The target was a CYTH domain-containing protein from Bacteria candidate phyla.

Target sequence: MKFEISLKKENLLNIMRRTGYAPEPPAPSGEEVYYRSLGGRYPRFHIYARMLPEEKMAIANLHLDQKQPSYQGMASHGGEYDGQAVELEAARVKSMTG

Starting antibody Fv, with VH and VL each numbered sequentially: VH: QVQLVQSGAEVKKPGASVKVSCKAFGYTFTNYFIHWVRQAPGQGLEWVGWILPERGTTNYAQKFQGRVTMTRDTSISTAYMELSRLRSDDTAVYYCARWDAQMHDEYYMDYWGQGTMVTVSS VL: DIQMTQSPSSVSASVGDRVTIACRASQSIENYLNWYQQRPGKAPQLLIYAASKLASGVPSRFSGSGSGTDFTLTINSLQPEDFATYYCQQSDSAPLTFGGGTKLEIK

Backbone model:
Amino acid sequence: MKFEISLKKENLLNIMRRTGYAPEPPAPSGEEVYYRSLGGRYPRFHIYARMLPEEKMAIANLHLDQKQPSYQGMASHGGEYDGQAVELEAARVKSMTG
Amino acid sequence: QVQLVQSGAEVKKPGASVKVSCKAFGYTFTNYFIHWVRQAPGQGLEWVGWILPERGTTNYAQKFQGRVTMTRDTSISTAYMELSRLRSDDTAVYYCARWDAQMHDEYYMDYWGQGTMVTVSS
Amino acid sequence: DIQMTQSPSSVSASVGDRVTIACRASQSIENYLNWYQQRPGKAPQLLIYAASKLASGVPSRFSGSGSGTDFTLTINSLQPEDFATYYCQQSDSAPLTFGGGTKLEIK
């Protein structure tokens, strides 16, 4: 799920830390990467952020990661729950960016 | 100091519901998951689920899906677990435990409530 | 779901003995393994986290080792207060799961 984060008042790292996200090494694409674990190491949210410095903005791409299952061909049951969880998390992060 | 204080023991009949409370002291309530773990008499520990108080987001073990509801009241730093359609095998001590939602590489339940005995008998 | 298998289910030992307890995960959990001690009639208490790190206030006679799927809790020089049940618990993936427990009885 993609959404915008304003950087007019503070930098992305500070926003991510106060919303409970920790940095990871940047993606090969150059995007900044952040994660937030949920009640264990997994599941966790990931945010891949593309910086738009001239606009003082970042484009965040939020998704929920499950640990890779041992049976790769098994269908996941969490698609509807995962979509709702991602929407709620995006709303939470957006509400904390002023 | 950090403390989790649970509501008192309850005796219920099959088919009823029970609601256990867990009041948090000495820390920022919204920064920690509250996990619920139960233990039947003479048995091991079984994870029921967690709630993250900031938005009330929950995750339940599939065994309890449809029968458990976890809620919270952030104004009094209290988490709740309600279990409906009780049966005799729900007889257990129910614990709440906290887990730092801001910890990124270390995941453990550092403080536990004293437990709430729930007895389901006809 | 990640199954945690603990062995033995019980052990009797004397004060001063060395005791080991094994825990096996059904798939790799790296080092995301905790140990809890539960004394009779009490809530569990965190003993070891991240497979090998001692929780605050835990005596140094306790140690944890392992990674991946196989883990061990060791108690050196067993004391009378170590009479308890010990549980491993994986913190890698929801649903969180516990081992079946190991009851340690002092002879």

All structures and effects on binding described here were computed predictions, not laboratory measurements.

## Variant 1: VH 33

Substituting F to Y at position 33 of VH, in CDR-H1, was predicted to be neutral. Both rings lay against target L38 and G39, and the tyrosine added hydrogen bonds to the backbone of target S37 and G39. These may only have repaid the cost of removing its hydroxyl from water. The starting design remained the parent, the best design so far and the basis of the next variant.

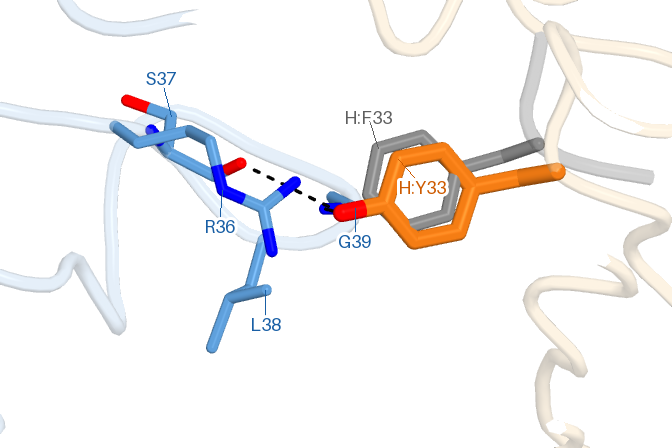
F to Y at VH position 33 beside target R36, S37, L38 and G39, with the old side chain gray, the new one orange and target residues blue. In every panel, a dashed line is a polar contact in that particular model; only those that persist from model to model count as bonds in the text.

## Variant 2: VL 30

With E to D at position 30 of VL, in CDR-L1, predicted affinity was essentially unchanged. Either acid formed a salt bridge with target R41, whose flexible side chain presumably accommodated the shorter partner. The parent was kept.

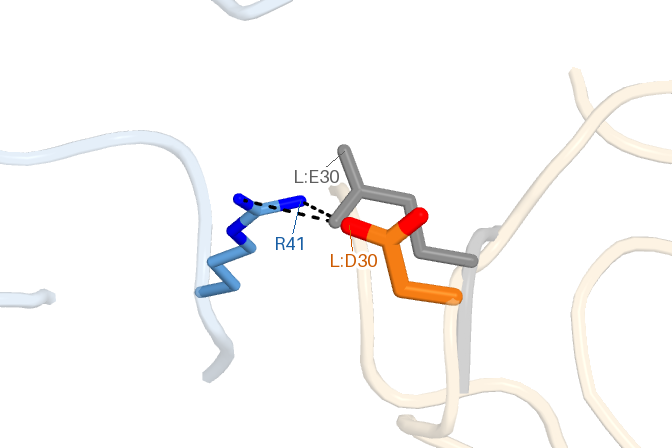
E to D at VL position 30, with target R41.

## Variant 3: VL 92 and 94

Two substitutions in CDR-L3 of VL, D to T at position 92 and A to Y at position 94, were together predicted to be severely damaging. In the parent, VL D92 formed salt bridges with target R41 and K67 and main-chain hydrogen bonds with target R41 and Y42. The backbone of VL A94 also bonded to that of target Y42. The variant could not be placed reliably on the target. Lost charge and added bulk were both plausible causes, and neither substitution was retained.

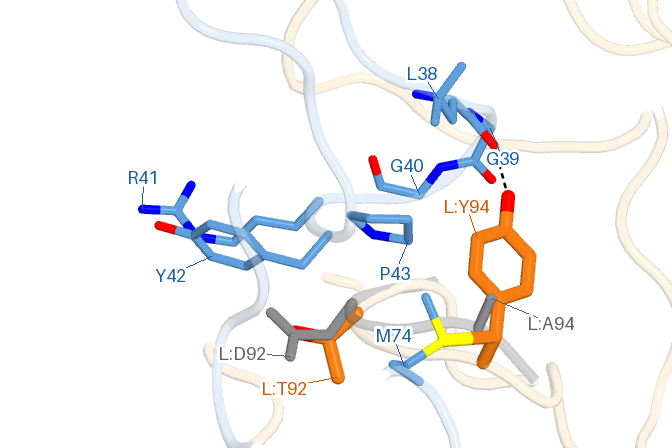
D to T at VL position 92 and A to Y at VL position 94, with target L38 through P43 and M74.

## Variant 4: VH 33 and VL 92

A variant combining F to L at position 33 of VH with D to W at position 92 of VL was expected to be a weaker binder. It gave up both the aromatic ring against target L38 and G39 and the acid paired with target R41 and K67. Its binding geometry was too uncertain to reveal new contacts, and it was set aside.

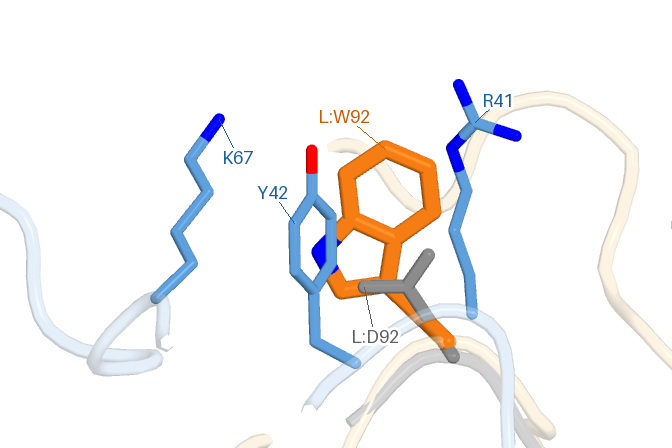
D to W at VL position 92, with target R41, Y42 and K67.

## Variant 5: VL 92

On its own, D to W at position 92 of VL was predicted to be strongly deleterious. Again no dependable arrangement of the complex emerged. This substitution was therefore sufficient for a large loss, probably because a bulky, uncharged indole could not replace a small acid beside target R41 and K67. VL D92 stayed.

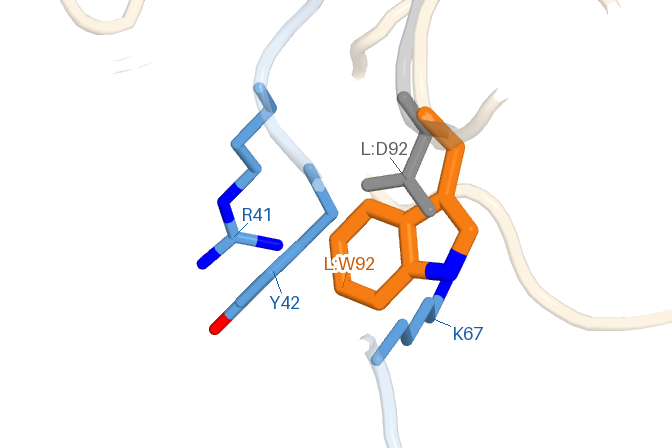
D to W at VL position 92, superimposed on the parent's pose, with target R41, Y42 and K67.

## Variant 6: VH 57

Predicted affinity was much higher after T to L at position 57 of VH, in CDR-H2. The threonine had made no consistent contact, whereas the leucine reached target L38, F45 and A85. These residues, from a loop, a strand and a helix, formed a nonpolar patch, and covering it with a longer hydrophobic side chain probably explained the gain. This variant became the parent.

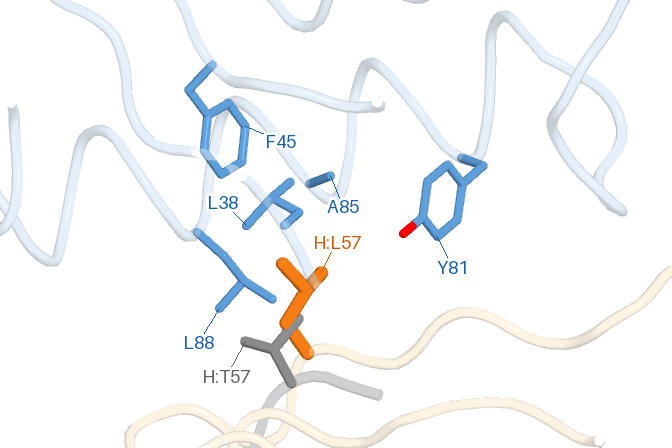
T to L at VH position 57, with target L38, F45, Y81, A85 and L88.

## Variant 7: VH 33

In the new parent, F to Y at position 33 of VH was predicted to be highly damaging. As before, the tyrosine kept the packing on target L38 and G39 and added bonds to the backbone of target S37 and G39. The salt bridge from VH E54 to target R36 disappeared, but the contacts did not clearly explain so large a penalty. The substitution was rejected, showing that tolerance in one background need not carry over to another.

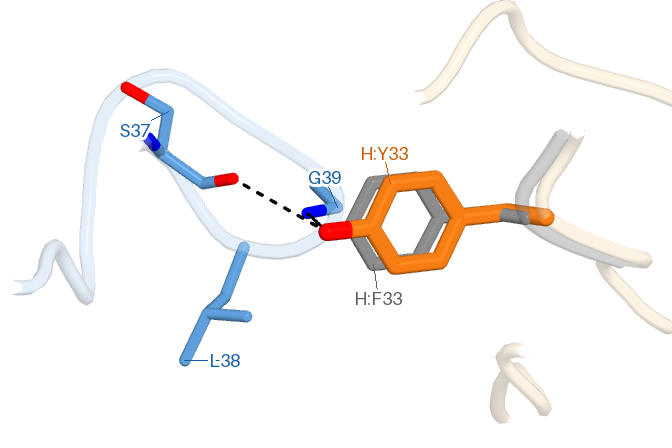
F to Y at VH position 33, with target S37, L38 and G39.

## Variant 8: VH 107 and VL 30

Pairing Y to V at position 107 of VH, in CDR-H3, with E to A at position 30 of VL gave far lower predicted affinity. VH Y107 had hydrogen-bonded to target S37 and rested against S37, G40 and R41 of the target, of which valine reached only G40. The alanine in VL lost the salt bridge to target R41 and merely grazed it. Both changes withdrew contacts from the same arginine, so their shares of the loss could not be separated. The parent was retained.

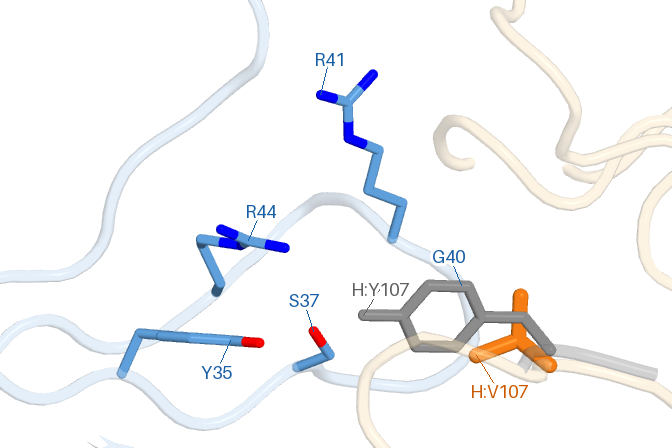
Y to V at VH position 107, with target Y35, S37, G40, R41 and R44.

## Variant 9: VH 107

The substitution Y to F at position 107 of VH was predicted to be tolerated, with no clear gain. Phenylalanine lost the hydrogen bond to target S37 but preserved the packing on target S37, G40 and R41, suggesting that the ring mattered more than the hydroxyl. The bridge from VH E54 to target R36 also vanished here, making its loss an unlikely sole explanation for variant 7. The parent kept its tyrosine.

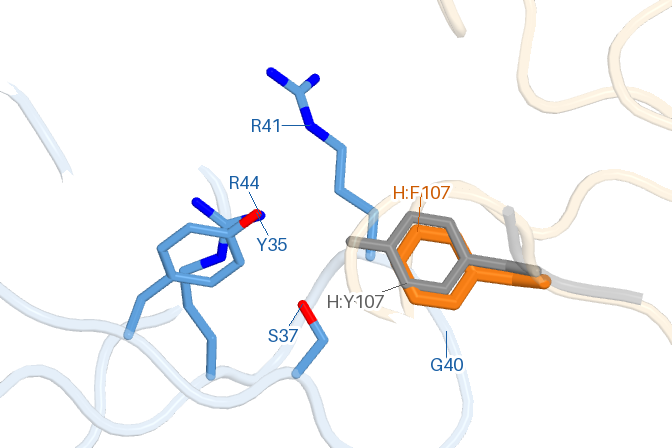
Y to F at VH position 107, with target Y35, S37, G40, R41 and R44.

## Variant 10: VL 32

Changing Y to T at position 32 of VL, in CDR-L1, left predicted affinity about the same. Threonine still touched target R41, and VL E30 gained packing against that arginine, perhaps compensating for the missing ring. VH L57 lost contact with target L38. The substitution was not carried forward.

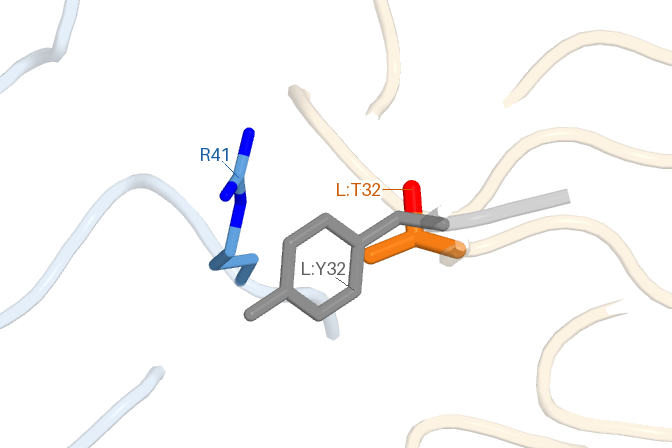
Y to T at VL position 32, with target R41.

## Variant 11: VL 93

In CDR-L3, S to E at position 93 of VL was predicted to be neutral. Both side chains only brushed target Y42 and K67, and the new acid formed no salt bridge with the lysine. VH E54 again parted from target R36 without evident cost. The parent was unchanged.

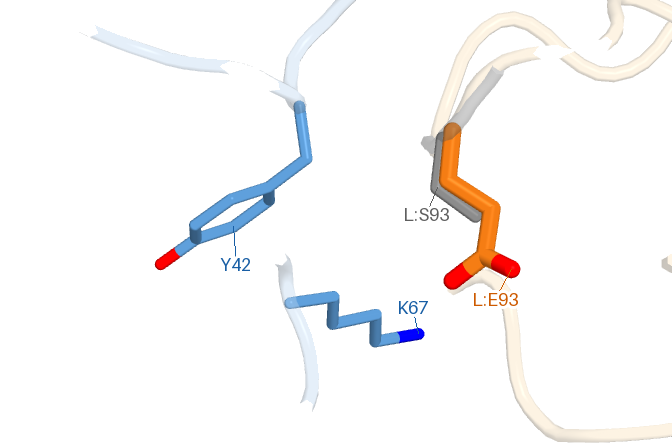
S to E at VL position 93, with target Y42 and K67.

## Variant 12: VH 55 and 103

A variant with two VH substitutions, R to T at position 55 in CDR-H2 and M to S at position 103 in CDR-H3, was expected to be a stronger binder. Threonine kept the arginine's packing against target R92 but lost its hydrogen bond to target S95. Serine lightly touched target S37, whereas methionine had lacked a steady partner. Meanwhile, VH L57 exchanged its contact with target L38 for one with target Y81. Removing a positive charge beside target R92 may have helped, as may removing an unused hydrophobic side chain, but neither was tested alone. Both substitutions passed into the new parent.

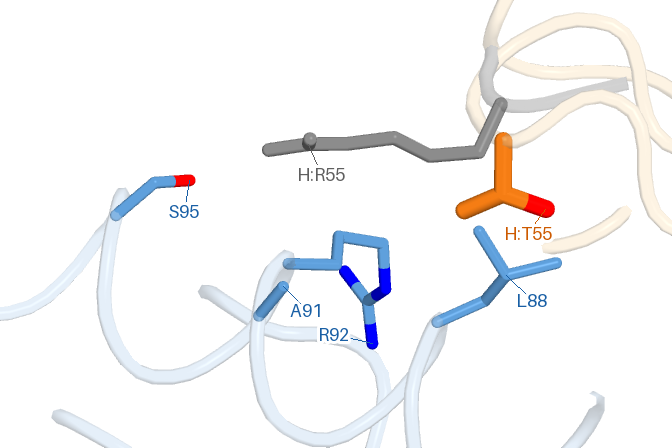
R to T at VH position 55, with target L88, A91, R92 and S95.

## Variant 13: VL 32 and 91

Together, Y to S at position 32 and S to D at position 91 of VL were predicted to be deleterious. Serine at VL 32 scarcely reached target R41, against which the tyrosine had packed. Aspartate at VL 91, in CDR-L3, kept the main-chain bond to that arginine but gained no salt bridge. Lost packing or an unpaired charge could have been responsible, and the pair was dropped.

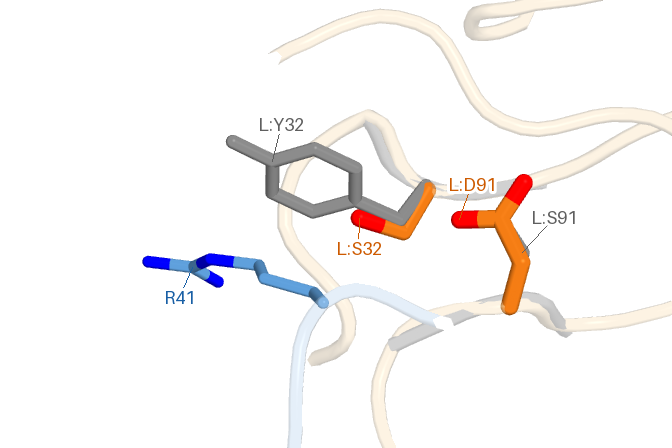
Y to S at VL position 32 and S to D at VL position 91, with target R41.

## Variant 14: VH 55 and VL 32

Predicted affinity was lower with T to D at position 55 of VH and Y to F at position 32 of VL. Phenylalanine preserved the packing on target R41, and VH L57 regained target L38. The aspartate, however, gave up the contact with target R92 and sat near the negatively charged target E89. Repulsion was thus the likelier cause, although the paired substitutions could not establish it. Neither was adopted.

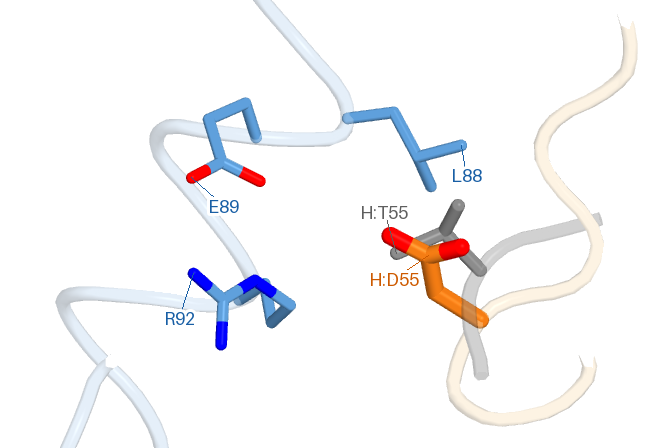
T to D at VH position 55, with target L88, E89 and R92.

## Variant 15: VH 33 and 99

In VH, F to M at position 33 together with W to Y at position 99, in CDR-H3, was predicted to be neutral. Methionine covered target L38 and G39 as phenylalanine had. Tyrosine kept the tryptophan's contact with target G39 but not G40, and VH W50 lost its contact with target G39. This surface apparently accepted other large side chains, at least in this combination. The parent stood.

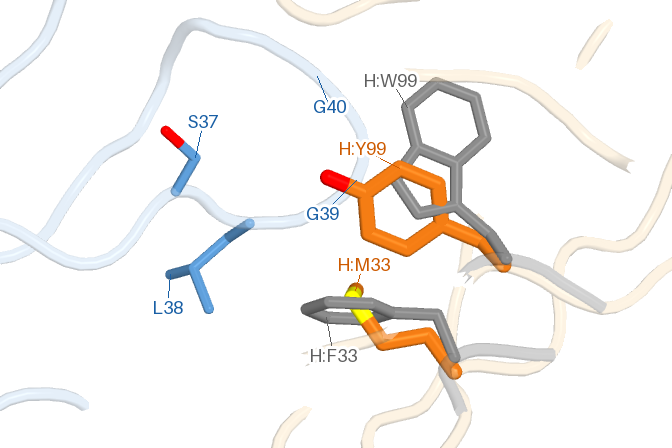
F to M at VH position 33 and W to Y at VH position 99, with target S37 through G40.

## Variant 16: VL 91

The substitution S to Q at position 91 of VL was predicted to be advantageous. Glutamine retained the main-chain bond to target R41 and added a hydrogen bond to the backbone of target G39. Glycine leaves its backbone accessible, and the longer amide side chain apparently spanned a gap that serine could not. Nearby, VH H35 gained a hydrogen bond to the target G39 backbone, VH Y107 gained one to target R44, and VH W99 shifted its packing from target G40 to S37. The benefit may have come from this whole network, and the substitution was kept.

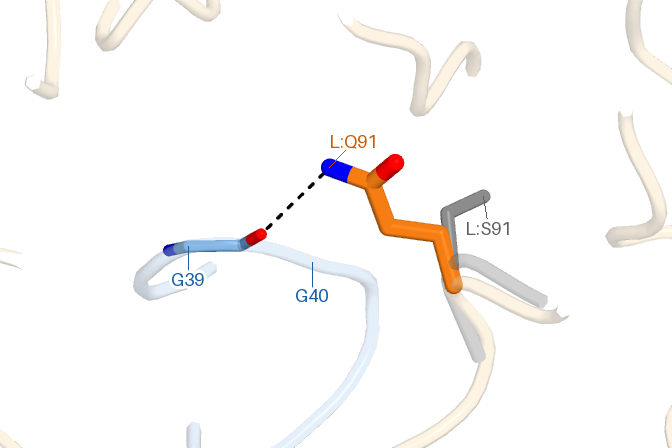
S to Q at VL position 91, with target G39 and G40.

## The resulting design

Variant 16 was the best overall, with much higher predicted affinity than the start. It carried R to T at position 55, T to L at position 57 and M to S at position 103 of VH, and S to Q at position 91 of VL.

Final sequence: VH: QVQLVQSGAEVKKPGASVKVSCKAFGYTFTNYFIHWVRQAPGQGLEWVGWILPETGLTNYAQKFQGRVTMTRDTSISTAYMELSRLRSDDTAVYYCARWDAQSHDEYYMDYWGQGTMVTVSS VL: DIQMTQSPSSVSASVGDRVTIACRASQSIENYLNWYQQRPGKAPQLLIYAASKLASGVPSRFSGSGSGTDFTLTINSLQPEDFATYYCQQQDSAPLTFGGGTKLEIK

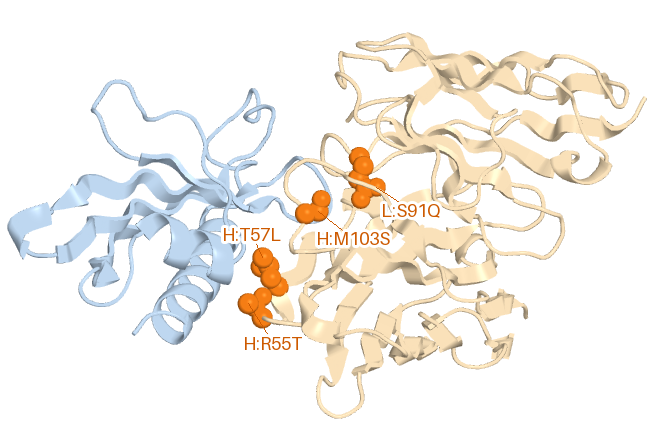
The final complex, with the target pale blue, the binder pale orange and side chains that differ from the start as orange spheres.

The predictions favored a binder that enclosed the target segment from S37 to Y42. Large side chains at VH 33, 50, 99 and 107 supplied the packing, with either tyrosine or phenylalanine serving at VH 107. VH H35 and a glutamine at VL 91 bonded to the backbone of target G39, while the CDR-L3 main chain paired with target R41 and Y42. Acids complemented the basic residues: aspartate at VL 92 for target R41 and K67, and either acid at VL 30 for target R41. Toward the target's helical surface, hydrophobic leucine at VH 57 gave the largest predicted gain, and uncharged threonine at VH 55 was favored in combination with serine at VH 103.

The predictions argued against tryptophan at VL 92, where no variant lacking the aspartate fared well, and against tyrosine at VH 33 once VH L57 was present. More tentatively, because the evidence came from paired substitutions, they disfavored an acid at VH 55 or VL 91, a bulky residue at VL 94, and side chains too short to maintain contact with target R41.